# A minibinder for an Acidobacteriota antibiotic biosynthesis monooxygenase

The starting design is a helical, 74-residue minibinder modelled against the antibiotic biosynthesis monooxygenase of an Acidobacteriota bacterium.

Target sequence: MKDEPNIARLWTGQTTHQEAEAYYRHVREKVIPKLKEIEGHKAAYVLCRPIGERIEFLVMTVWDSMTSIRKFAGAEAERAVVAPEAKAVLFSFDEFVRHYEILS

Starting sequence: SHERKYRAFRAMSEEEKQAAKREAARLVDEALRRVEDEDVSMELDILRGKLRKGEILDHQIVRLMELIAEVLRQ

Predicted structure:
């Protein structure tokens, strides 16, 4: 019996300290609810840490397959999906994400 | 890079920053008339709103100018 590992999709972006709450609110209210509607989406973790004048966010989403990720991200799955509202408050962000097999 | 452009903008005098903001305000309307990408159009409109309200941050002015330049490159 052979099961496929879940996939972690990792993205980072930075805001100023002033914009961190607005960015998180966007993720919580607009992004996470949409992810929950996609079959194969398993979890989302939004992490942050200060880096000098900015806050770095690490968004890790967990999926059952690359097929499920493509429902969210399209055929170019390695390209980040960043809404215009998020781009307008982000200082910088990843244009491309990384996918990892979750081994444990 | 965006980081270098941001630092250069922060180093400008207040008079120079205000001149850049006035120029961005003038050009953003032309960019909005020309832009075809709906996501870029939405981002431009959001940044224009921040500029008009006096709520735009230095890095957002840099981003706005980059988008305007890309749209008007034609």
């Amino acid at each position: 019996m052979k099961d496929e590992p879940n996939i972690a999709r990792l993205w980072t972006g930075q805001t100023t300290h002033q914009e961190a709450e607005a960015y998180y609110r966007h993720v919580r209210e607009k992004v996470i609810p949409k992810l929950k509607e996609i079959e194969g989406h398993k979890a989302a973790y939004v992490l942050c840490r200060p880096i000098g004048e900015r806050i770095e966010f690490l968004v890790m989403t967990v999926w059952d397959s690359m097929t499920s990720i493509r429902k969210f991200a399209g055929a170019e799955a390695e390209r980040a999906v960043v809404a215009p509202e998020a781009k307008a408050v982000l200082f910088s962000f990843d244009e491309f994400v990384r996918h990892y097999e979750i081994l444990s | 890079s965006h980081e270098r452009k941001y630092r250069a903008f922060r180093a400008m005098s207040e008079e120079e920053k205000q001149a850049a903001k006035r120029e961005a305000a003038r050009l953003v309307d032309e960019a909005l008339r020309r832009v075809e990408d709906e996501d870029v159009s939405m981002e431009l409109d959001i940044l224009r709103g921040k500029l008009r309200k006096g709520e735009i941050l230095d890095h957002q002015i840099v981003r706005l100018m980059e988008l305007i330049a890309e749209v008007l490159r034609q």

Binder helix 1 rests on target Phe91 and forms salt bridges with Glu53 and Arg54. Helix 3 lies along the target helix bearing Pro84, Glu85, Lys87 and Ala88, while helix 4 reaches target Glu19, Ala88 and Phe91. All structures and outcomes here are computed predictions, untested by experiment. Each candidate is made from, and compared with, the incumbent (the best design so far), and mutations are always in the binder.

## Tyr6Leu + Arg63Glu

Tyr6 lies against target Phe91, and Arg63 sits near the similarly charged target Lys87. The candidate ranks far worse and has no reliable binding pose. Any relief of repulsion may be outweighed by losing the aromatic ring or the arginine, but the two effects cannot be separated.

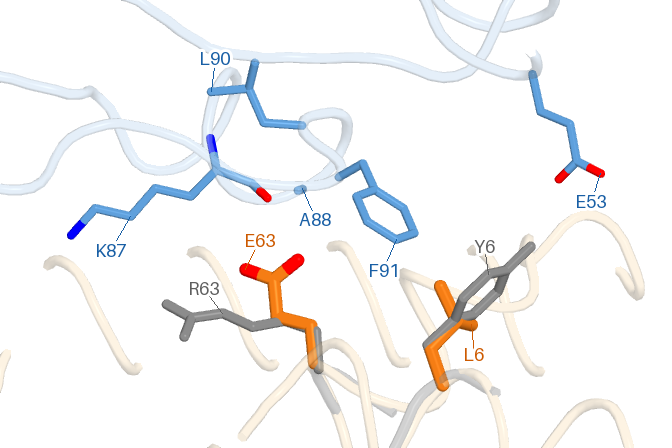
Tyr6Leu + Arg63Glu overlaid on the incumbent's pose, with old side chains gray, new ones orange and target residues, including Lys87 and Phe91, blue. Dashes in these pictures mark polar contacts in a single prediction; only those that persist from model to model count as bonds in the text.

## Glu43Lys + Gln60Arg

Glu43 touches target Lys87, while Gln60 hydrogen-bonds to target Glu19 and the Ala88 backbone. Binding is predicted to be much weaker, and the binder's placement becomes uncertain. Added positive charge near Lys87 may be unfavorable, or arginine may be too long to reproduce glutamine's bonds.

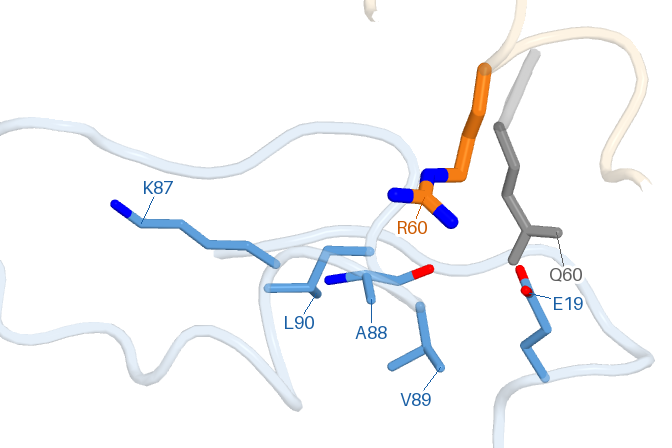
Gln60Arg overlaid on the incumbent's pose near target Glu19, Lys87 and Ala88.

## Arg10Phe + Ile46Met

Arg10 forms a salt bridge with target Glu53, and Ile46 sits against target Glu85 and Ala88. This pair is far inferior by the score, with no dependable docking arrangement. Phenylalanine cannot keep the salt bridge, and flexible methionine may fit the target helix less well than branched isoleucine.

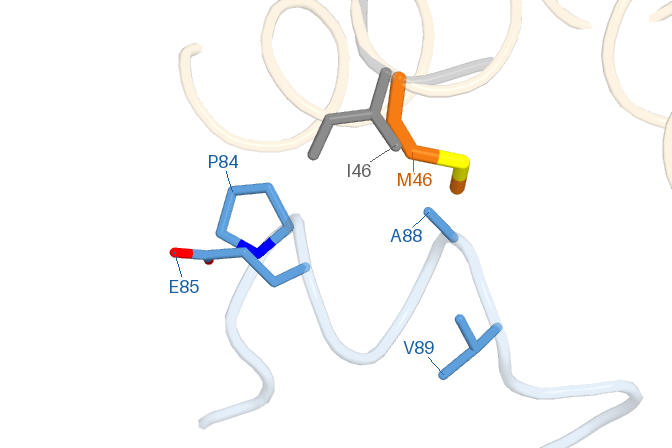
Ile46Met superimposed on the incumbent's pose beside target Glu85 and Ala88.

## Leu47Lys + Leu57Phe

Leu47 contacts target Ala88, and Leu57, in the loop before helix 4, contacts target Glu19. The result ranks far below the incumbent and lacks a trustworthy pose. A charge beside alanine's methyl group could be costly, as could a bulky ring beside Glu19.

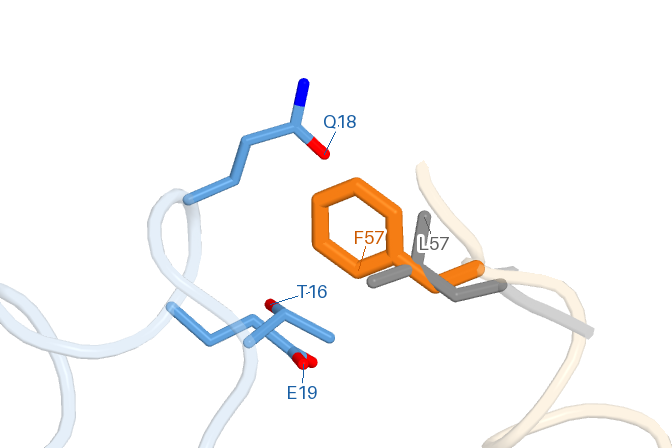
Leu57Phe with target Thr16, Gln18 and Glu19.

## Glu3Trp + Met42Arg

Glu3 pairs with target Arg54 and touches Phe91, while Met42 covers target Pro84. The candidate is predicted to bind far more weakly, and its contacts cannot be assigned. Plausible causes are the lost salt bridge and a charged group facing the nonpolar proline ring.

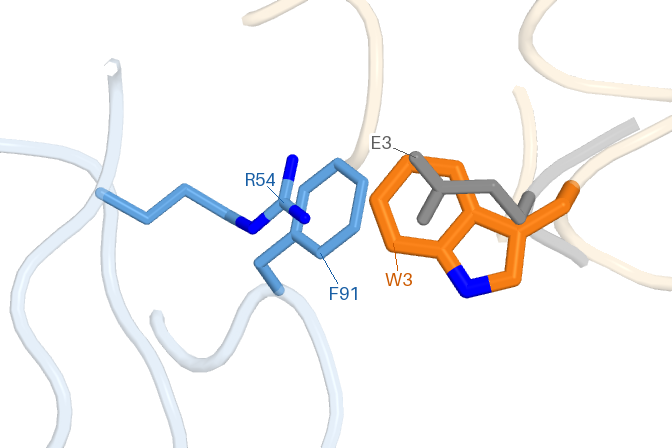
Glu3Trp overlaid on the incumbent's pose near target Arg54 and Phe91.

## His59Met

His59, in helix 4, hydrogen-bonds to target Glu19 and leans on Phe91. The single mutation ranks much worse, leaving no convincing pose. Methionine cannot replace that hydrogen bond, which may matter in this background, where nearby binder Leu57 offers Glu19 no polar side chain either.

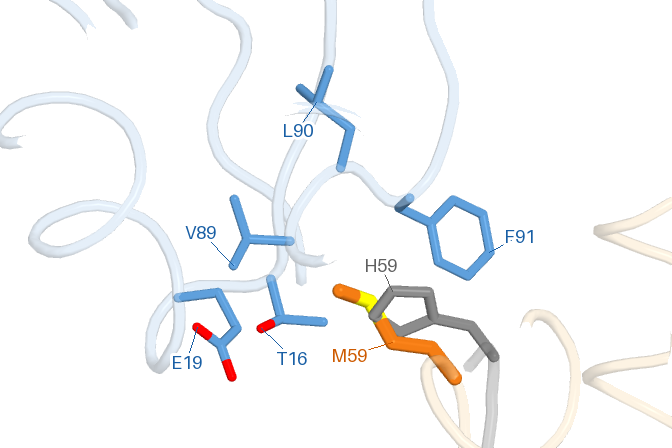
His59Met among target Thr16, Glu19, Val89 and Phe91.

## Glu43Val

Glu43, in helix 3, rests against target Lys87. With valine there, the design ranks better and becomes the incumbent. Val43 touches target Pro84 as well as Lys87, and binder Arg63 gains a hydrogen bond to the target Phe91 backbone. A compact nonpolar side chain probably suits the surface formed by the proline ring and lysine's hydrocarbon stem.

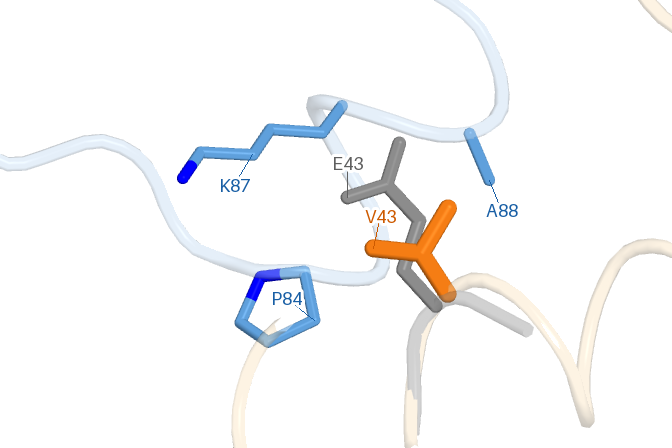
Glu43Val beside target Pro84, Lys87 and Ala88.

## Arg10Asn + Gln60His

In the new incumbent, Arg10 only grazes target Glu53, and Gln60 hydrogen-bonds to the target Ala88 backbone. Changing both is far inferior by the score, and no clear binding mode emerges. Since Arg10 makes so little contact, suspicion falls on histidine's different reach, though neither mutation is tested alone.

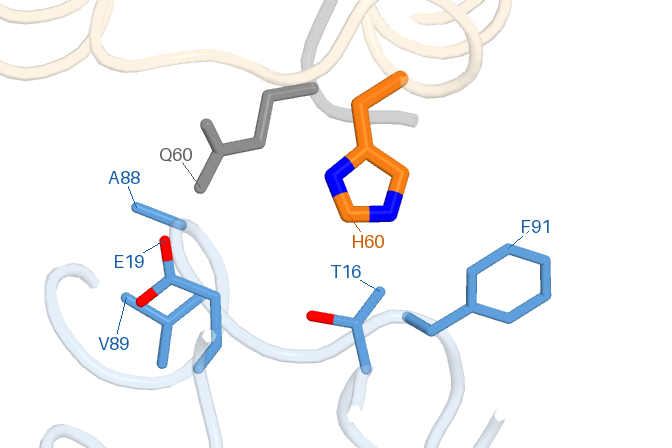
Gln60His superimposed on the incumbent's pose near target Glu19 and Ala88.

## Arg10His + His59Met

Arg10 has only marginal contact with target Glu53, and His59 now lies on target Phe91 without its Glu19 bond. Predicted binding is much weaker, with the pose unresolved. Methionine again appears alongside binder Leu57, but the incumbent's contacts do not explain so large a drop.

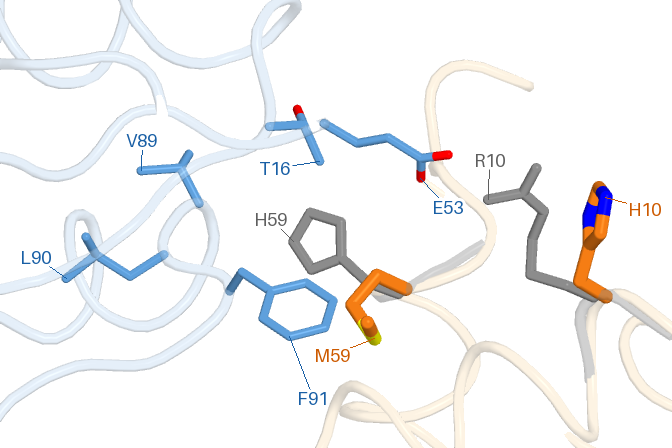
Arg10His + His59Met overlaid on the incumbent's pose with target Glu53, Val89 and Phe91.

## Tyr6Arg + Ile46Val

Tyr6 meets target Phe91, and Ile46 meets target Glu85 and Ala88. The candidate ranks far worse and cannot be placed with confidence. Arginine puts a charge where a ring was, and valine is one carbon smaller than isoleucine, so packing may suffer at either patch.

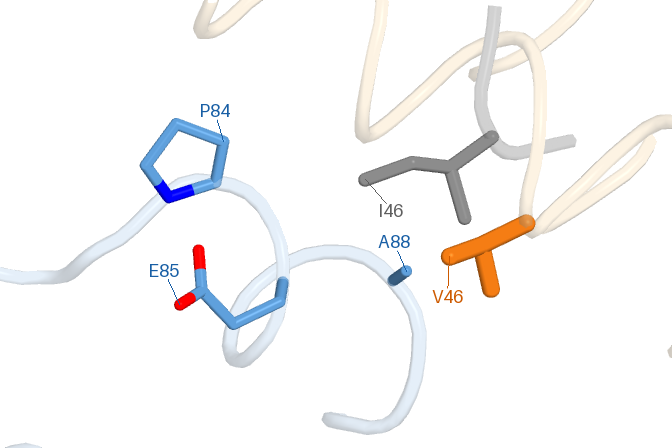
Ile46Val facing target Pro84, Glu85 and Ala88.

## Tyr6Ile + Leu47Met

Tyr6 and Leu47 make contact with target Phe91 and Ala88, respectively. By the score, their replacement is greatly inferior, and it yields no credible pose. Both new residues are hydrophobic, which suggests that shape matters at one or both positions.

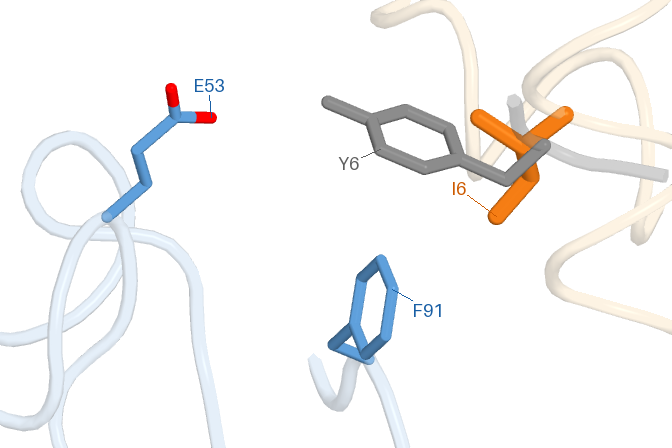
Tyr6Ile near target Glu53 and Phe91.

## Leu57Thr + His59Met

Leu57 lies against target Gln18 and Glu19, and His59 against target Phe91. This candidate is predicted to bind far more tightly, and both mutations join Val43 in the incumbent.

Thr57 keeps leucine's contacts and adds a hydrogen bond to Glu19. Met59 spreads across target Thr16, Glu19, Val89 and Phe91, while binder Ile46 gains contact with target Pro84. A likely reading is that threonine supplies a polar partner for Glu19, allowing methionine to fill the adjacent surface. His59Met fares badly in both candidates that retain Leu57, which fits such cooperation, but Leu57Thr is never tested alone.

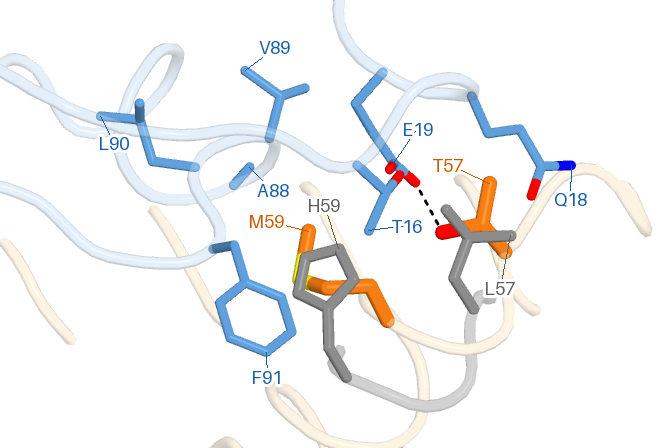
Leu57Thr + His59Met with target Thr16, Gln18, Glu19, Val89 and Phe91.

## Asp39Gln + Gln60Tyr

Asp39 now forms a salt bridge with target Lys87, and Gln60 still bonds to the target Ala88 backbone. The pair ranks much worse, with no well-defined placement. Neutral glutamine gives up the charge pairing, and tyrosine may be too large to preserve the backbone bond.

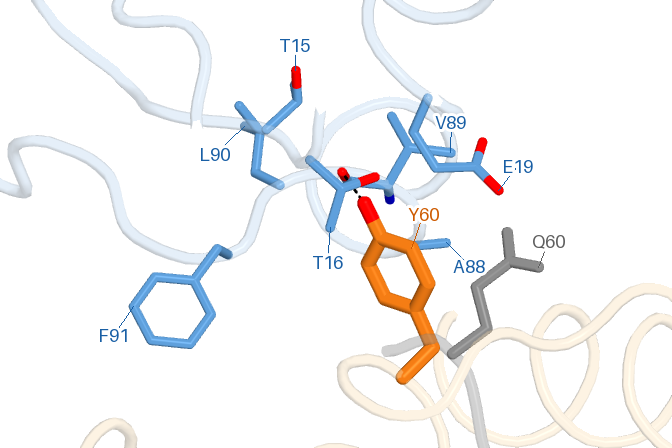
Gln60Tyr near target Glu19, Ala88 and Val89.

## Asp39Ala + Val43Glu

Asp39 pairs with target Lys87, while Val43 touches both that lysine and target Pro84. The candidate is far inferior by the score, and its pose is unreliable. It removes the salt bridge and reverses the favorable valine mutation, so both changes plausibly contribute.

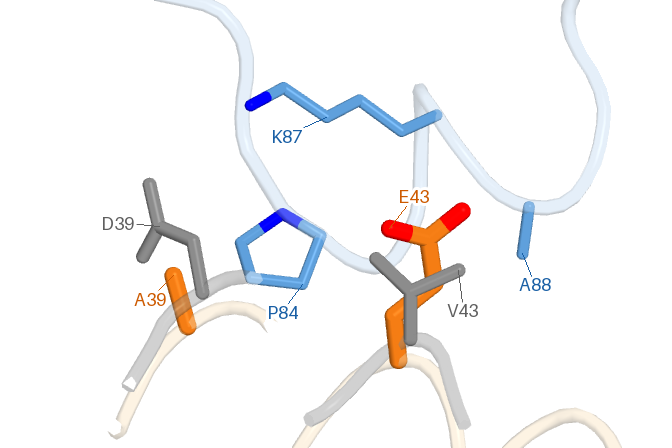
Asp39Ala + Val43Glu beside target Pro84, Lys87 and Ala88.

## Leu47Val

Leu47 extends from helix 3 to target Ala88. With valine, the binder is predicted to bind far more weakly and has no dependable pose. Valine is shorter and branches nearer the backbone, so it may fail to reach the alanine or may support the helix less well.

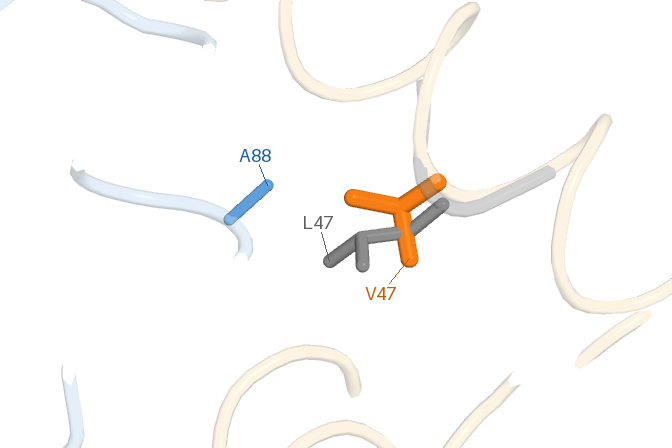
Leu47Val overlaid on the incumbent's pose opposite target Ala88.

## His2Phe + Arg73Ser

His2 touches target Phe91, whereas Arg73, at the end of helix 4, has no lasting target contact. The candidate ranks better, and both mutations are kept. Phe2 lies on Phe91, Ser73 makes no steady contact, and binder Arg63 adds a hydrogen bond to the target Leu90 backbone. A more hydrophobic ring against Phe91 is a plausible cause, although an indirect effect of Ser73 cannot be excluded.

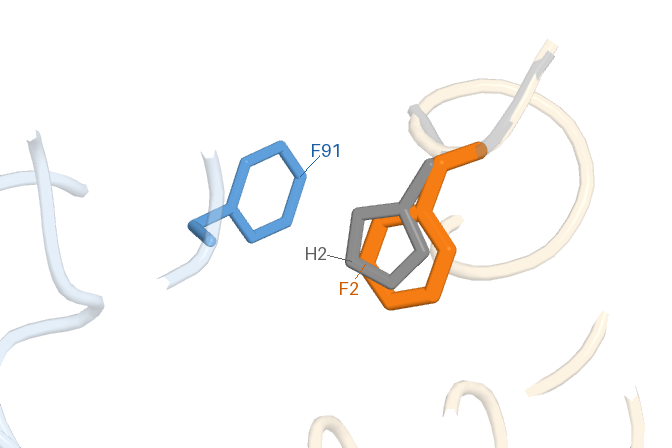
His2Phe beside target Phe91.

## His2Phe + Glu43Val + Leu57Thr + His59Met + Arg73Ser

The best design overall carries these five mutations. It ranks far better than the starting design, and its interface is predicted with confidence.

Final sequence: SFERKYRAFRAMSEEEKQAAKREAARLVDEALRRVEDEDVSMVLDILRGKLRKGEITDMQIVRLMELIAEVLSQ

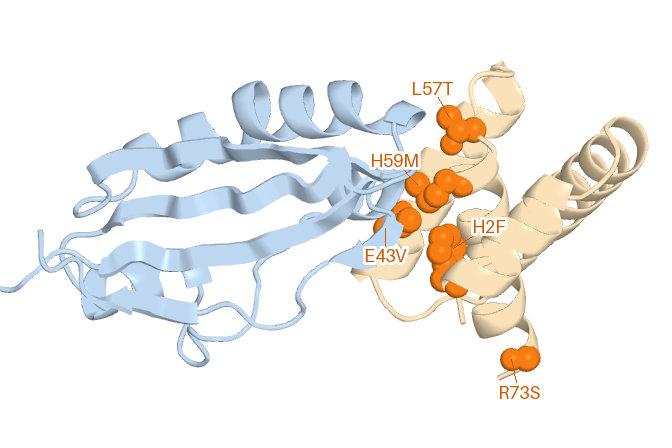
The whole final complex, with the target pale blue, the binder pale orange and side chains that differ from the start as orange spheres.

## What the predictions favor for this target

The predictions favor hydrophobic cover over two target patches. Around target Phe91, that means aromatic rings at binder positions 2 and 6, plus methionine at 59 when Thr57 is present to hydrogen-bond to target Glu19. Along the target helix from Pro84 to Ala88, it means nonpolar side chains of suitable length: binder Met42, Val43, Ile46 and Leu47.

Polar contacts surround these patches. Binder Glu3, Arg7 and Asp39 form salt bridges with target Arg54, Glu53 and Lys87, respectively. Hydrogen-bond donors engage the target backbone, with binder Gln60 reaching Ala88 and Arg63 reaching Leu90 and Phe91.

The clearest changes to avoid are shortening Leu47 to valine and introducing Met59 while Leu57 remains. Every candidate that replaces binder Tyr6, Arg10, Asp39, Ile46 or Gln60 also ranks far worse, but each carries a second mutation, so the case for keeping any one of these residues is less certain.